Client: The target is a MarR family winged helix-turn-helix transcriptional regulator from Salinisphaera.

Target sequence: MSTQAPKTDCTHLKLQCLNRIINRHYDSHLAESGMKSSQFALLSHIVALEPVRPSDLAHRLHLDNSTITRTLHTLRQRDWVRMVAGHDARSRHIEITDLGRSRLRRARRHWQHAQRSLAAQMNASEMLQLHALLDRFTQTLDAETVS

Starting binder: MDKEEFRRLLRKFARKLGLDGVDVENPEEARLFAQYFKTNPQYIELEDDEDEEDFEKFQEYADNVDEILQ

Backbone model:
Amino acid sequence: MSTQAPKTDCTHLKLQCLNRIINRHYDSHLAESGMKSSQFALLSHIVALEPVRPSDLAHRLHLDNSTITRTLHTLRQRDWVRMVAGHDARSRHIEITDLGRSRLRRARRHWQHAQRSLAAQMNASEMLQLHALLDRFTQTLDAETVS
Amino acid sequence: MDKEEFRRLLRKFARKLGLDGVDVENPEEARLFAQYFKTNPQYIELEDDEDEEDFEKFQEYADNVDEILQ
């Protein structure tokens, strides 16, 4: 009867728990595409920003450099992205490959189903309100860490 | 600006983003979606020239959403 998880009372823990649940949800839908949700997110940003420096991707996604490096390594081994020379000869940039674009297109259809499934549980209005709050808080907290 | 065209495009892109349940007749939901669209373009697949034209048109609508919804 009383097997409910303990209630959480701080913002940090609530966000960590929600993140784990949401990640499981999106990864279960994306598994059929052969892509993890973190890989999908990174590829989507690469397509939008290419050619793009790894450090700029890390900044855009609020990820540390070690996390970006590990994920990019996997994407390169799968031939989904490639490194190219930037305008500055010592700069290295990332571009999506034709194979990566094809895999992203397949994964995007599964991502859409994950979105629909989550929106059905939370309804579209609540989803949009959550996104607005997350954007506002992220912008506010990010501005405080920039000094 | 054409409210009916705005609603048609909003419905189209909401579907592409898996948010089919957005009430296009509700001004607050339309404004929230317009903001979501402006900050999440990377998740929308543009499959042909019509999609690209519609995308650019809806970006303009989203930039002027308060005017359209008066």

Consultant: Every structure and binding outcome here is computed, not measured.

Client: The binder's loop residue Gln42 packs on the target's Ser44 and His45, hydrogen bonding to the latter. Does p.Gln42Met leave binding better or worse?

Consultant: Better, by prediction, so it is carried forward. Methionine keeps both packing contacts without the hydrogen bond, suggesting that nonpolar packing matters more here.

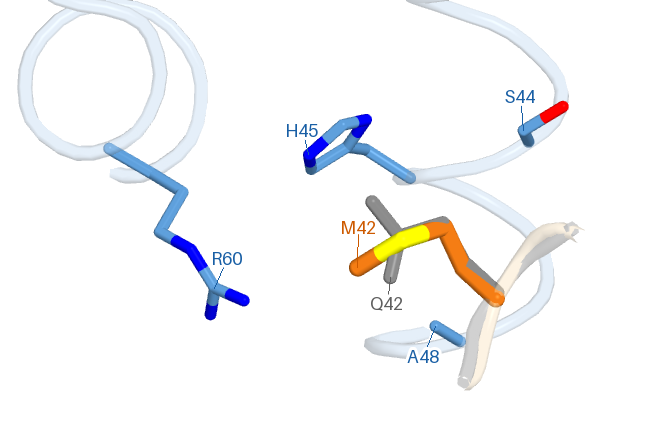
Position 42 with p.Gln42Met beside the target's Ser44, His45, Ala48 and Arg60, with the old side chain gray, the new orange and target residues blue. Only one of the repeated predictions is pictured each time, with dashes for its possible hydrogen bonds; the discussion ignores those that don't recur across predictions.

Client: Leu17, in the binder's first helix, rests on the target's Trp111, and its backbone bonds to Gln115. Would p.Leu17Glu outcompete the best design so far?

Consultant: Plausibly not; they are predicted to be evenly matched, so leucine stays. Glutamate keeps the backbone bond and gains a salt bridge to the target's Arg108, perhaps offsetting the lost tryptophan contact.

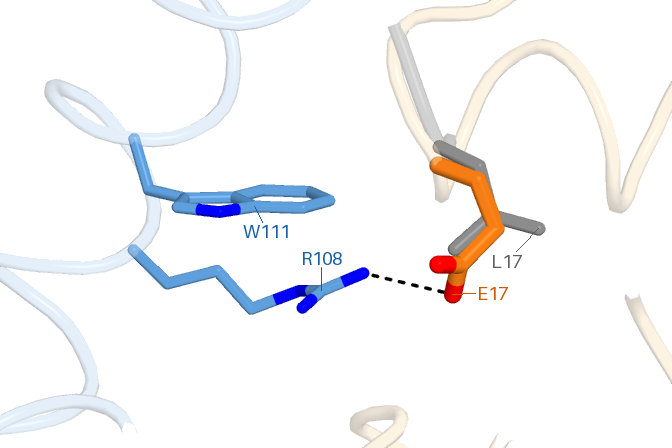
The p.Leu17Glu substitution near the target's Arg108 and Trp111.

Client: The binder's loop residue Gly18 only grazes the target's Gln112, Gln115, Arg116 and Ala119. Assess whether p.Gly18Arg damages binding.

Consultant: It does; predicted binding suffers. Arginine hydrogen bonds to the target's Gln112 but brings positive charge near Arg116. The binder's Arg15 and Lys16 lose backbone bonds, so the bulk may also displace the helix end.

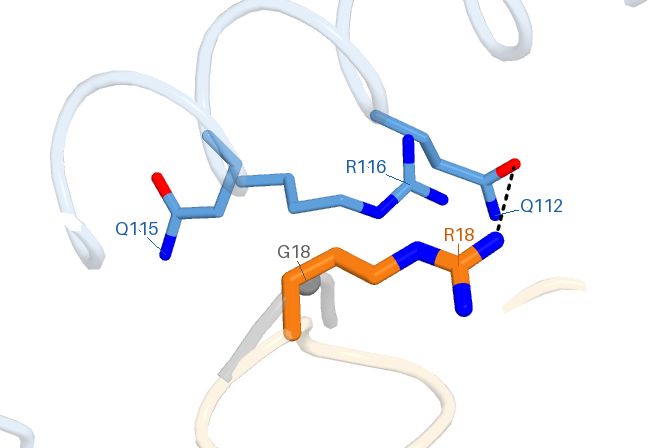
The p.Gly18Arg substitution with the target's Gln112, Gln115 and Arg116.

Client: Tyr36, in the binder's second helix, hydrogen bonds to the target's Gln115 and packs on Leu128 and His131. Its loop residue Tyr43 contacts the target's Phe40, Ser44 and Trp111. Is p.Tyr36Gln with p.Tyr43Ile better or worse?

Consultant: Worse, in the model. Glutamine bonds to the target's His131 but misses Gln115 and Leu128, while isoleucine loses Ser44. Either smaller side chain may cover too little surface.

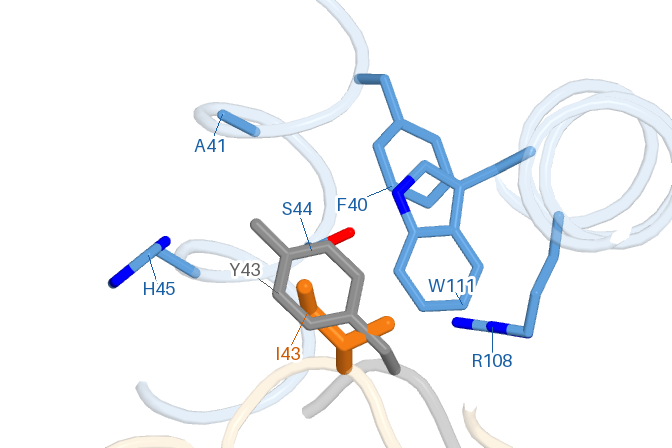
The p.Tyr43Ile substitution among the target's Phe40, Ala41, Ser44, His45, Arg108 and Trp111.

Client: The binder's loop residue Asp20 forms a salt bridge with the target's Arg116, and Phe33, in its second helix, packs on Leu128. Would p.Asp20Ser with p.Phe33Leu win out?

Consultant: No, it is predicted to lose heavily. No reliable pose emerges, so contacts cannot explain it. Removing the charge, the ring or both could be responsible.

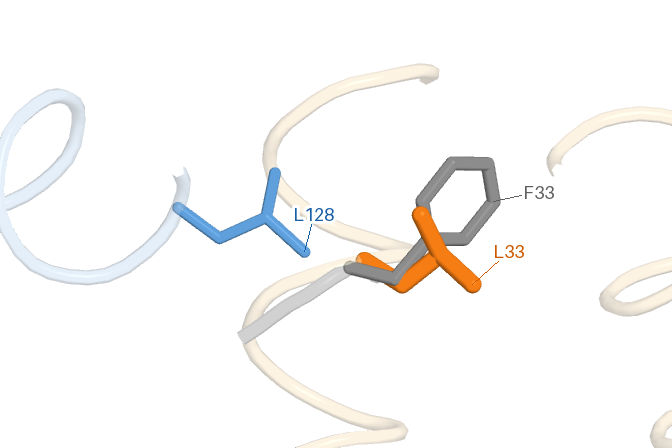
The p.Phe33Leu substitution near the target's Leu128.

Client: The binder's Leu17 still rests on the target's Trp111, and its loop residue Glu45 forms salt bridges with Arg105 and Arg108. Does p.Leu17Phe with p.Glu45Gln harm binding?

Consultant: It doesn't; predicted binding improves, and both are kept. Phenylalanine retains leucine's contacts, and glutamine packs on both arginines, hydrogen bonding to Arg108. The binder's Glu47 now pairs with Arg105, and its Arg15 and Met42 add backbone bonds. Aromatic packing may help, but neither substitution can be credited alone.

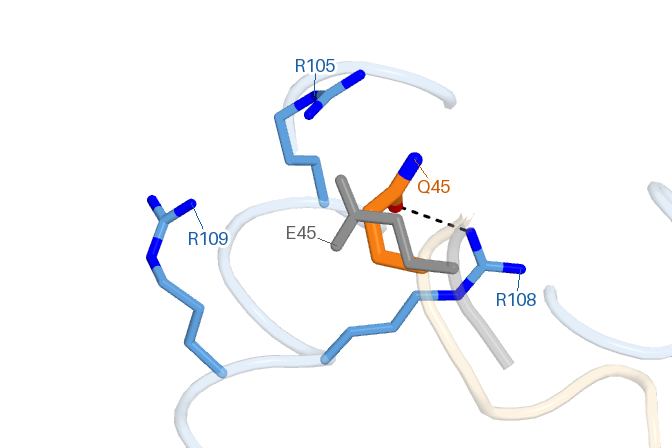
The p.Glu45Gln substitution beside the target's Arg105, Arg108 and Arg109.

Client: The binder's Lys16 bonds through its backbone to the target's Gln112, and its loop residue Ile44 just brushes Arg108. Tell me how p.Lys16Gln with p.Ile44Trp compares.

Consultant: Predicted binding is worse. Glutamine keeps the backbone bond. Tryptophan reaches the target's Phe40 and Trp111, but the binder's Tyr43 loses Phe40 and the newly gained backbone bonds disappear, suggesting a shifted loop.

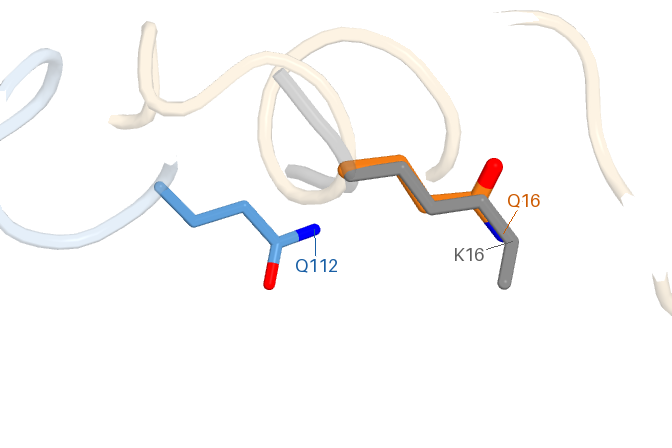
The p.Lys16Gln substitution next to the target's Gln112.

Client: The binder's loop residue Leu19 lies against the target's Ala124 and Met127. Its Met42 packs on the target's Ser44 and His45, with a backbone bond to Arg108. Would p.Leu19Arg with p.Met42His compete better?

Consultant: No, it is expected to fall far behind, with no trustworthy pose to inspect. Placing charge against a nonpolar patch is one possible cause.

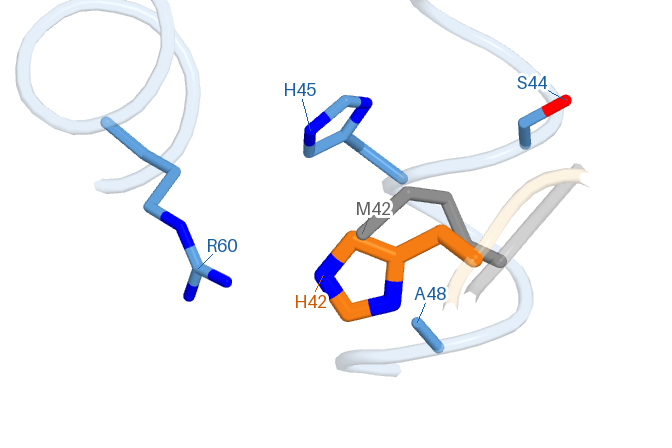
The p.Met42His substitution near the target's Ser44, His45, Ala48 and Arg60.

Client: In the binder's loop, Ile44 grazes the target's Arg108 and Glu47 pairs with Arg105. Assess whether p.Ile44Val with p.Glu47Met damages binding.

Consultant: It does, by prediction. Valine packs on the target's Val47 and Ala48, while methionine only skims Arg108. The loop appears to rearrange, and its new packing may not repay the lost salt bridge and backbone bonds.

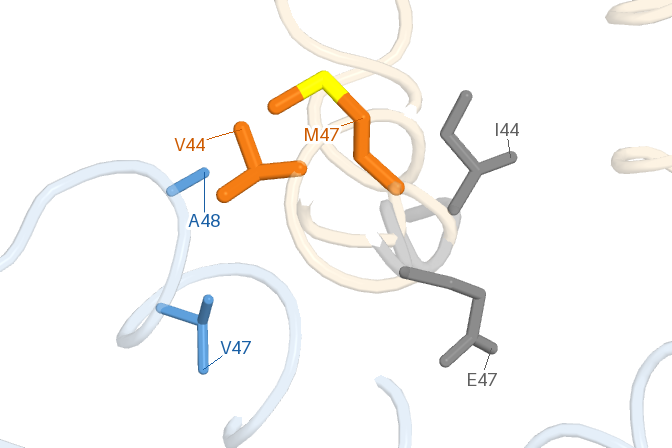
The p.Ile44Val and p.Glu47Met substitutions with the target's Val47 and Ala48, the old binder overlaid on the new pose.

Client: Again, the binder's Leu19 touches the target's Ala124 and Met127, and its Glu47 pairs with Arg105. Is p.Leu19Phe with p.Glu47Asp better or worse?

Consultant: Worse, as modelled. Phenylalanine adds contacts with the target's Gln115, Ala119 and Leu128, but aspartate finds no lasting partner. It may be too short to reach Arg105, though the ring could also be at fault.

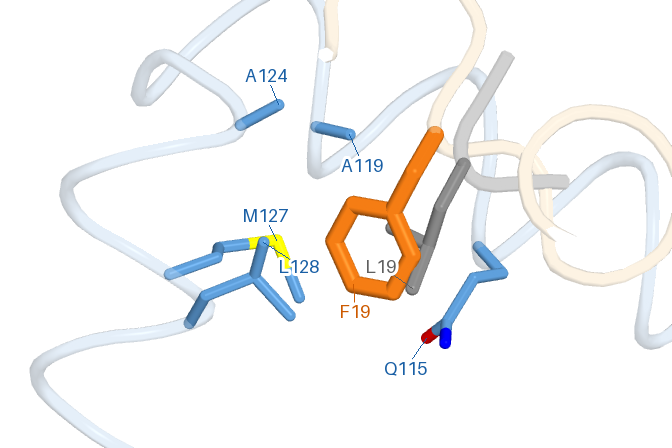
The p.Leu19Phe substitution among the target's Gln115, Ala119, Ala124, Met127 and Leu128.

Client: The binder's Tyr36 engages the target's Gln115, Leu128 and His131, and its Tyr43 engages Phe40, Ser44 and Trp111. Would p.Tyr36Ser with p.Tyr43Lys outcompete the best design so far?

Consultant: No, it is predicted to lose by a wide margin. Serine hardly reaches the target's His131 and Asp135, and lysine holds no stable contact. Two aromatic anchors are probably lost at once.

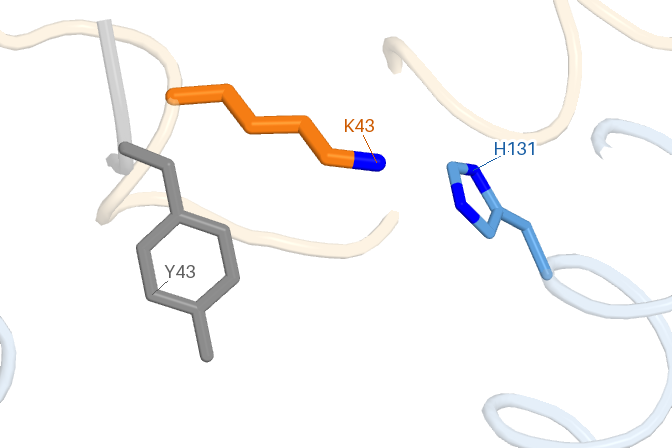
The p.Tyr43Lys substitution with the target's His131, the old binder overlaid on the new pose.

Client: The binder's Asp20 pairs with the target's Arg116. Does p.Asp20Tyr hurt?

Consultant: Yes, predicted binding suffers badly. Tyrosine packs on Arg116, but the salt bridge goes, as does the backbone bond from the binder's Arg15 to that arginine. Packing seems a poor replacement for negative charge here.

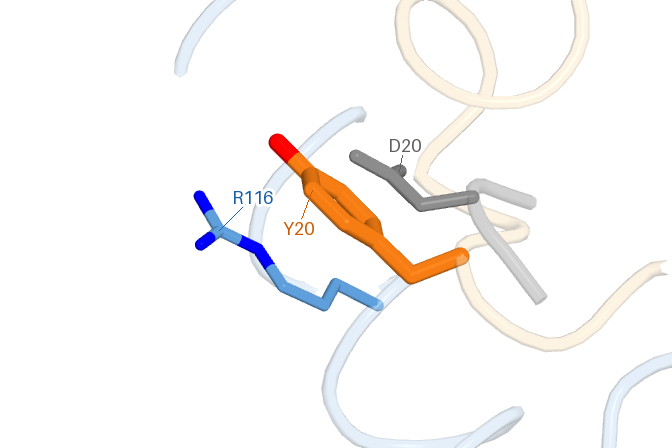
The p.Asp20Tyr substitution beside the target's Arg116.

Client: The binder's Leu19 packs on the target's Ala124 and Met127, and its Tyr36 bonds to Gln115 while packing on Leu128 and His131. Is p.Leu19Val with p.Tyr36Trp better or worse?

Consultant: Far worse, by prediction. Valine scarcely touches the target's Ala119 and Met127. Tryptophan packs broadly but lacks the hydrogen bond to Gln115. Either loss could matter.

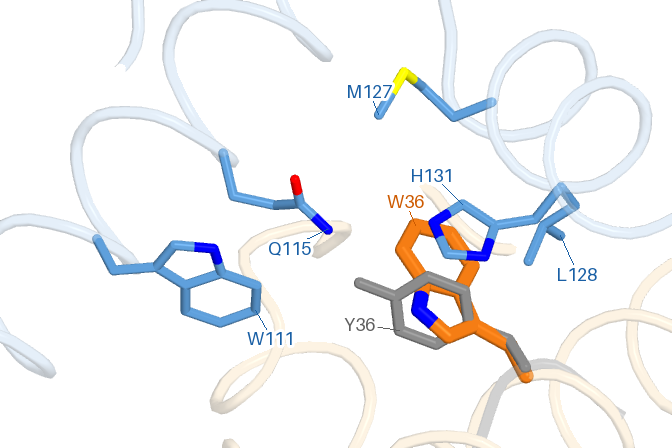
The p.Tyr36Trp substitution among the target's Trp111, Gln115, Met127, Leu128 and His131.

Client: The binder's Asp20 pairs with the target's Arg116, and its Gln45 packs on Arg105 and Arg108, bonding to the latter. Would p.Asp20Pro with p.Gln45Glu come out ahead?

Consultant: No, it is expected to lose. Proline merely packs on Arg116. Glutamate regains both its salt bridges, but the binder's Glu47 loses Arg105, so the two acids may compete for one partner.

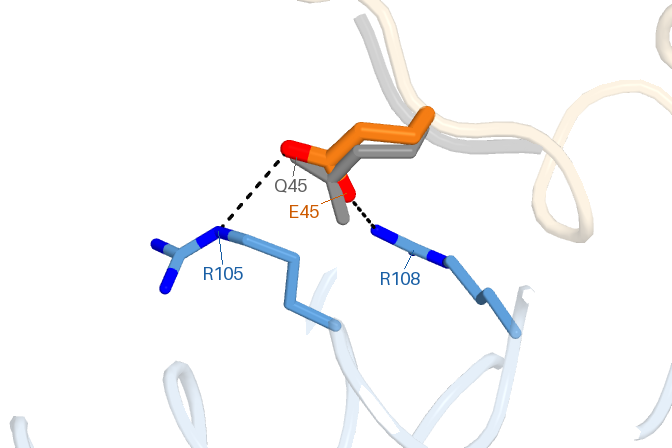
The p.Gln45Glu substitution with the target's Arg105 and Arg108.

Client: Gln35, in the binder's second helix, packs on the target's Ala132, while Asp63, in its third, has no lasting target contact. Assess whether p.Gln35His with p.Asp63Ser damages binding.

Consultant: It doesn't; predicted binding improves, and both carry forward. Histidine keeps the target's Ala132 and adds a hydrogen bond to Asp135, while serine stays off the interface. That bond is a plausible reason, though the substitutions are not separated.

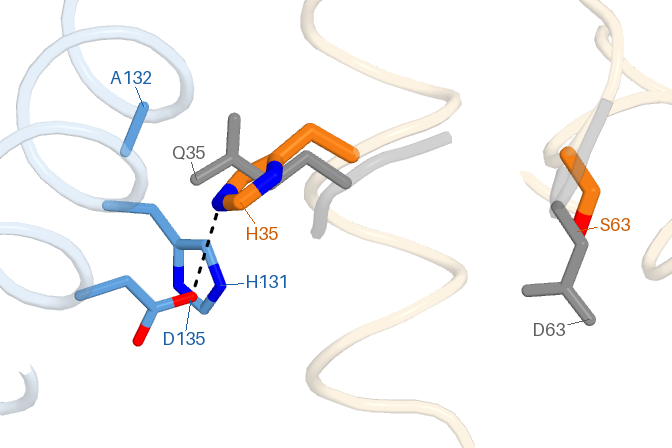
The p.Gln35His and p.Asp63Ser substitutions with the target's His131, Ala132 and Asp135.

Client: The binder's Phe33 packs on the target's Leu128. Is p.Phe33Leu alone better or worse?

Consultant: Much worse, in the model. Leucine still touches Leu128, but the binder's Arg15, Lys16 and Phe17 lose backbone bonds to the target's Gln112 and Gln115. The ring may help position the first helix.

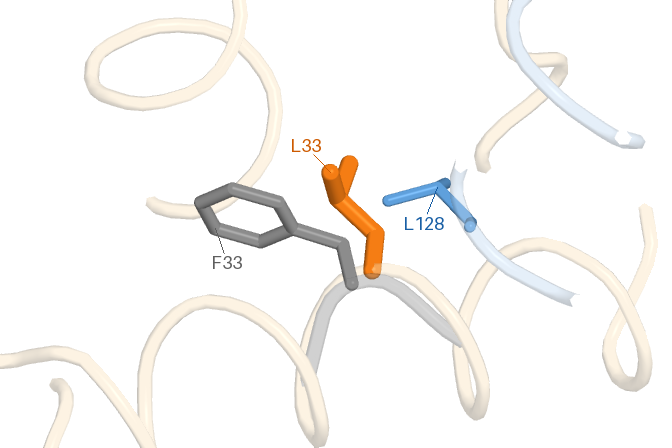
The lone p.Phe33Leu substitution beside the target's Leu128.

Client: The binder's Arg15 makes backbone bonds to the target's Gln112 and Arg116, close to the latter's like charge. Its Phe17 packs on Trp111, with a backbone bond to Gln115. Would p.Arg15Gln with p.Phe17Trp outcompete the best design so far?

Consultant: No, it is predicted to lose heavily. Both keep those contacts, and the charge repulsion goes. The binder's Tyr43 slips off the target's Ala41, but that hardly explains so large a drop.

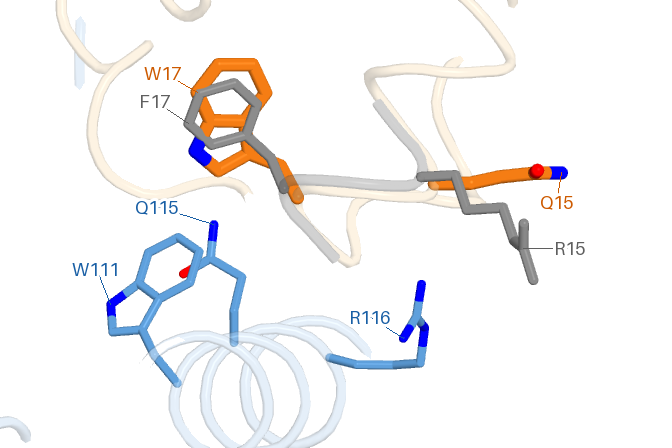
The p.Arg15Gln and p.Phe17Trp substitutions with the target's Trp111, Gln115 and Arg116.

Client: The binder's Tyr43 packs on the target's Phe40, Ala41, Ser44 and Trp111. Does p.Tyr43Ile alone damage binding?

Consultant: It does; predicted binding drops sharply. Isoleucine only brushes the target's Ser44, and the binder's Arg15 and Met42 each lose a backbone bond. A short, branched side chain apparently cannot replace the ring.

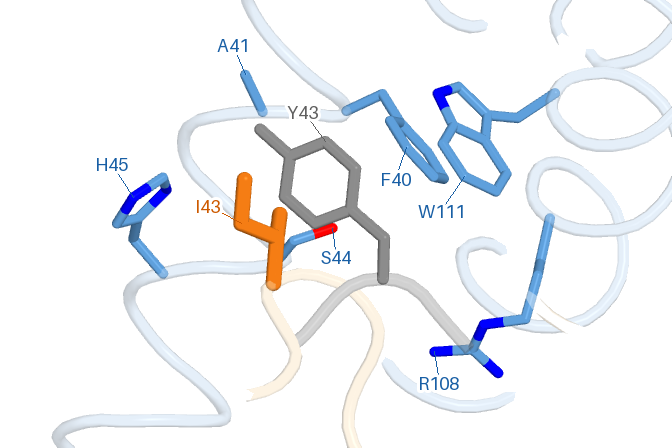
The lone p.Tyr43Ile substitution among the target's Phe40, Ala41, Ser44, His45, Arg108 and Trp111.

Client: Which design is best overall?

Consultant: The one carrying p.Leu17Phe, p.Gln35His, p.Gln42Met, p.Glu45Gln and p.Asp63Ser. It is predicted to bind far better than the start, with a confidently modelled interface.

Final binder: MDKEEFRRLLRKFARKFGLDGVDVENPEEARLFAHYFKTNPMYIQLEDDEDEEDFEKFQEYASNVDEILQ

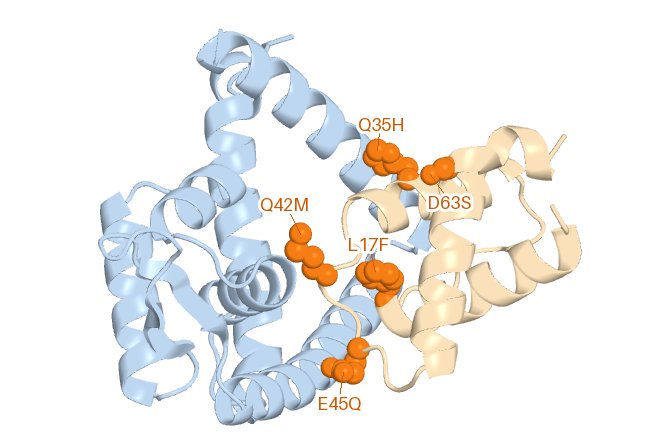
The whole final complex, with the target pale blue, the binder pale orange and side chains that differ from the start as orange spheres.

Client: What does this target want from a binder?

Consultant: The clearest evidence comes from single substitutions. The predictions favor binder Tyr43 against the target's Phe40 and Trp111, binder Phe33 against Leu128, and binder Asp20 paired with Arg116. They also favor nonpolar methionine at binder position 42, by the target's His45, and glycine over arginine at binder position 18.

Paired substitutions give less certain support to binder Phe17 on the target's Trp111, Leu19 on Met127, His35 bonding to Asp135 and Tyr36 bonding to Gln115. Against the target's Arg105 and Arg108, they favor neutral Gln45 and the long acid Glu47 on the binder.

The predictions argue against shrinking the aromatic anchors, removing the acid facing the target's Arg116, crowding that arginine with positive charge, or disturbing the backbone bonds at the end of the binder's first helix. Extra contacts from a larger side chain often accompany worse predicted binding when established ones are lost.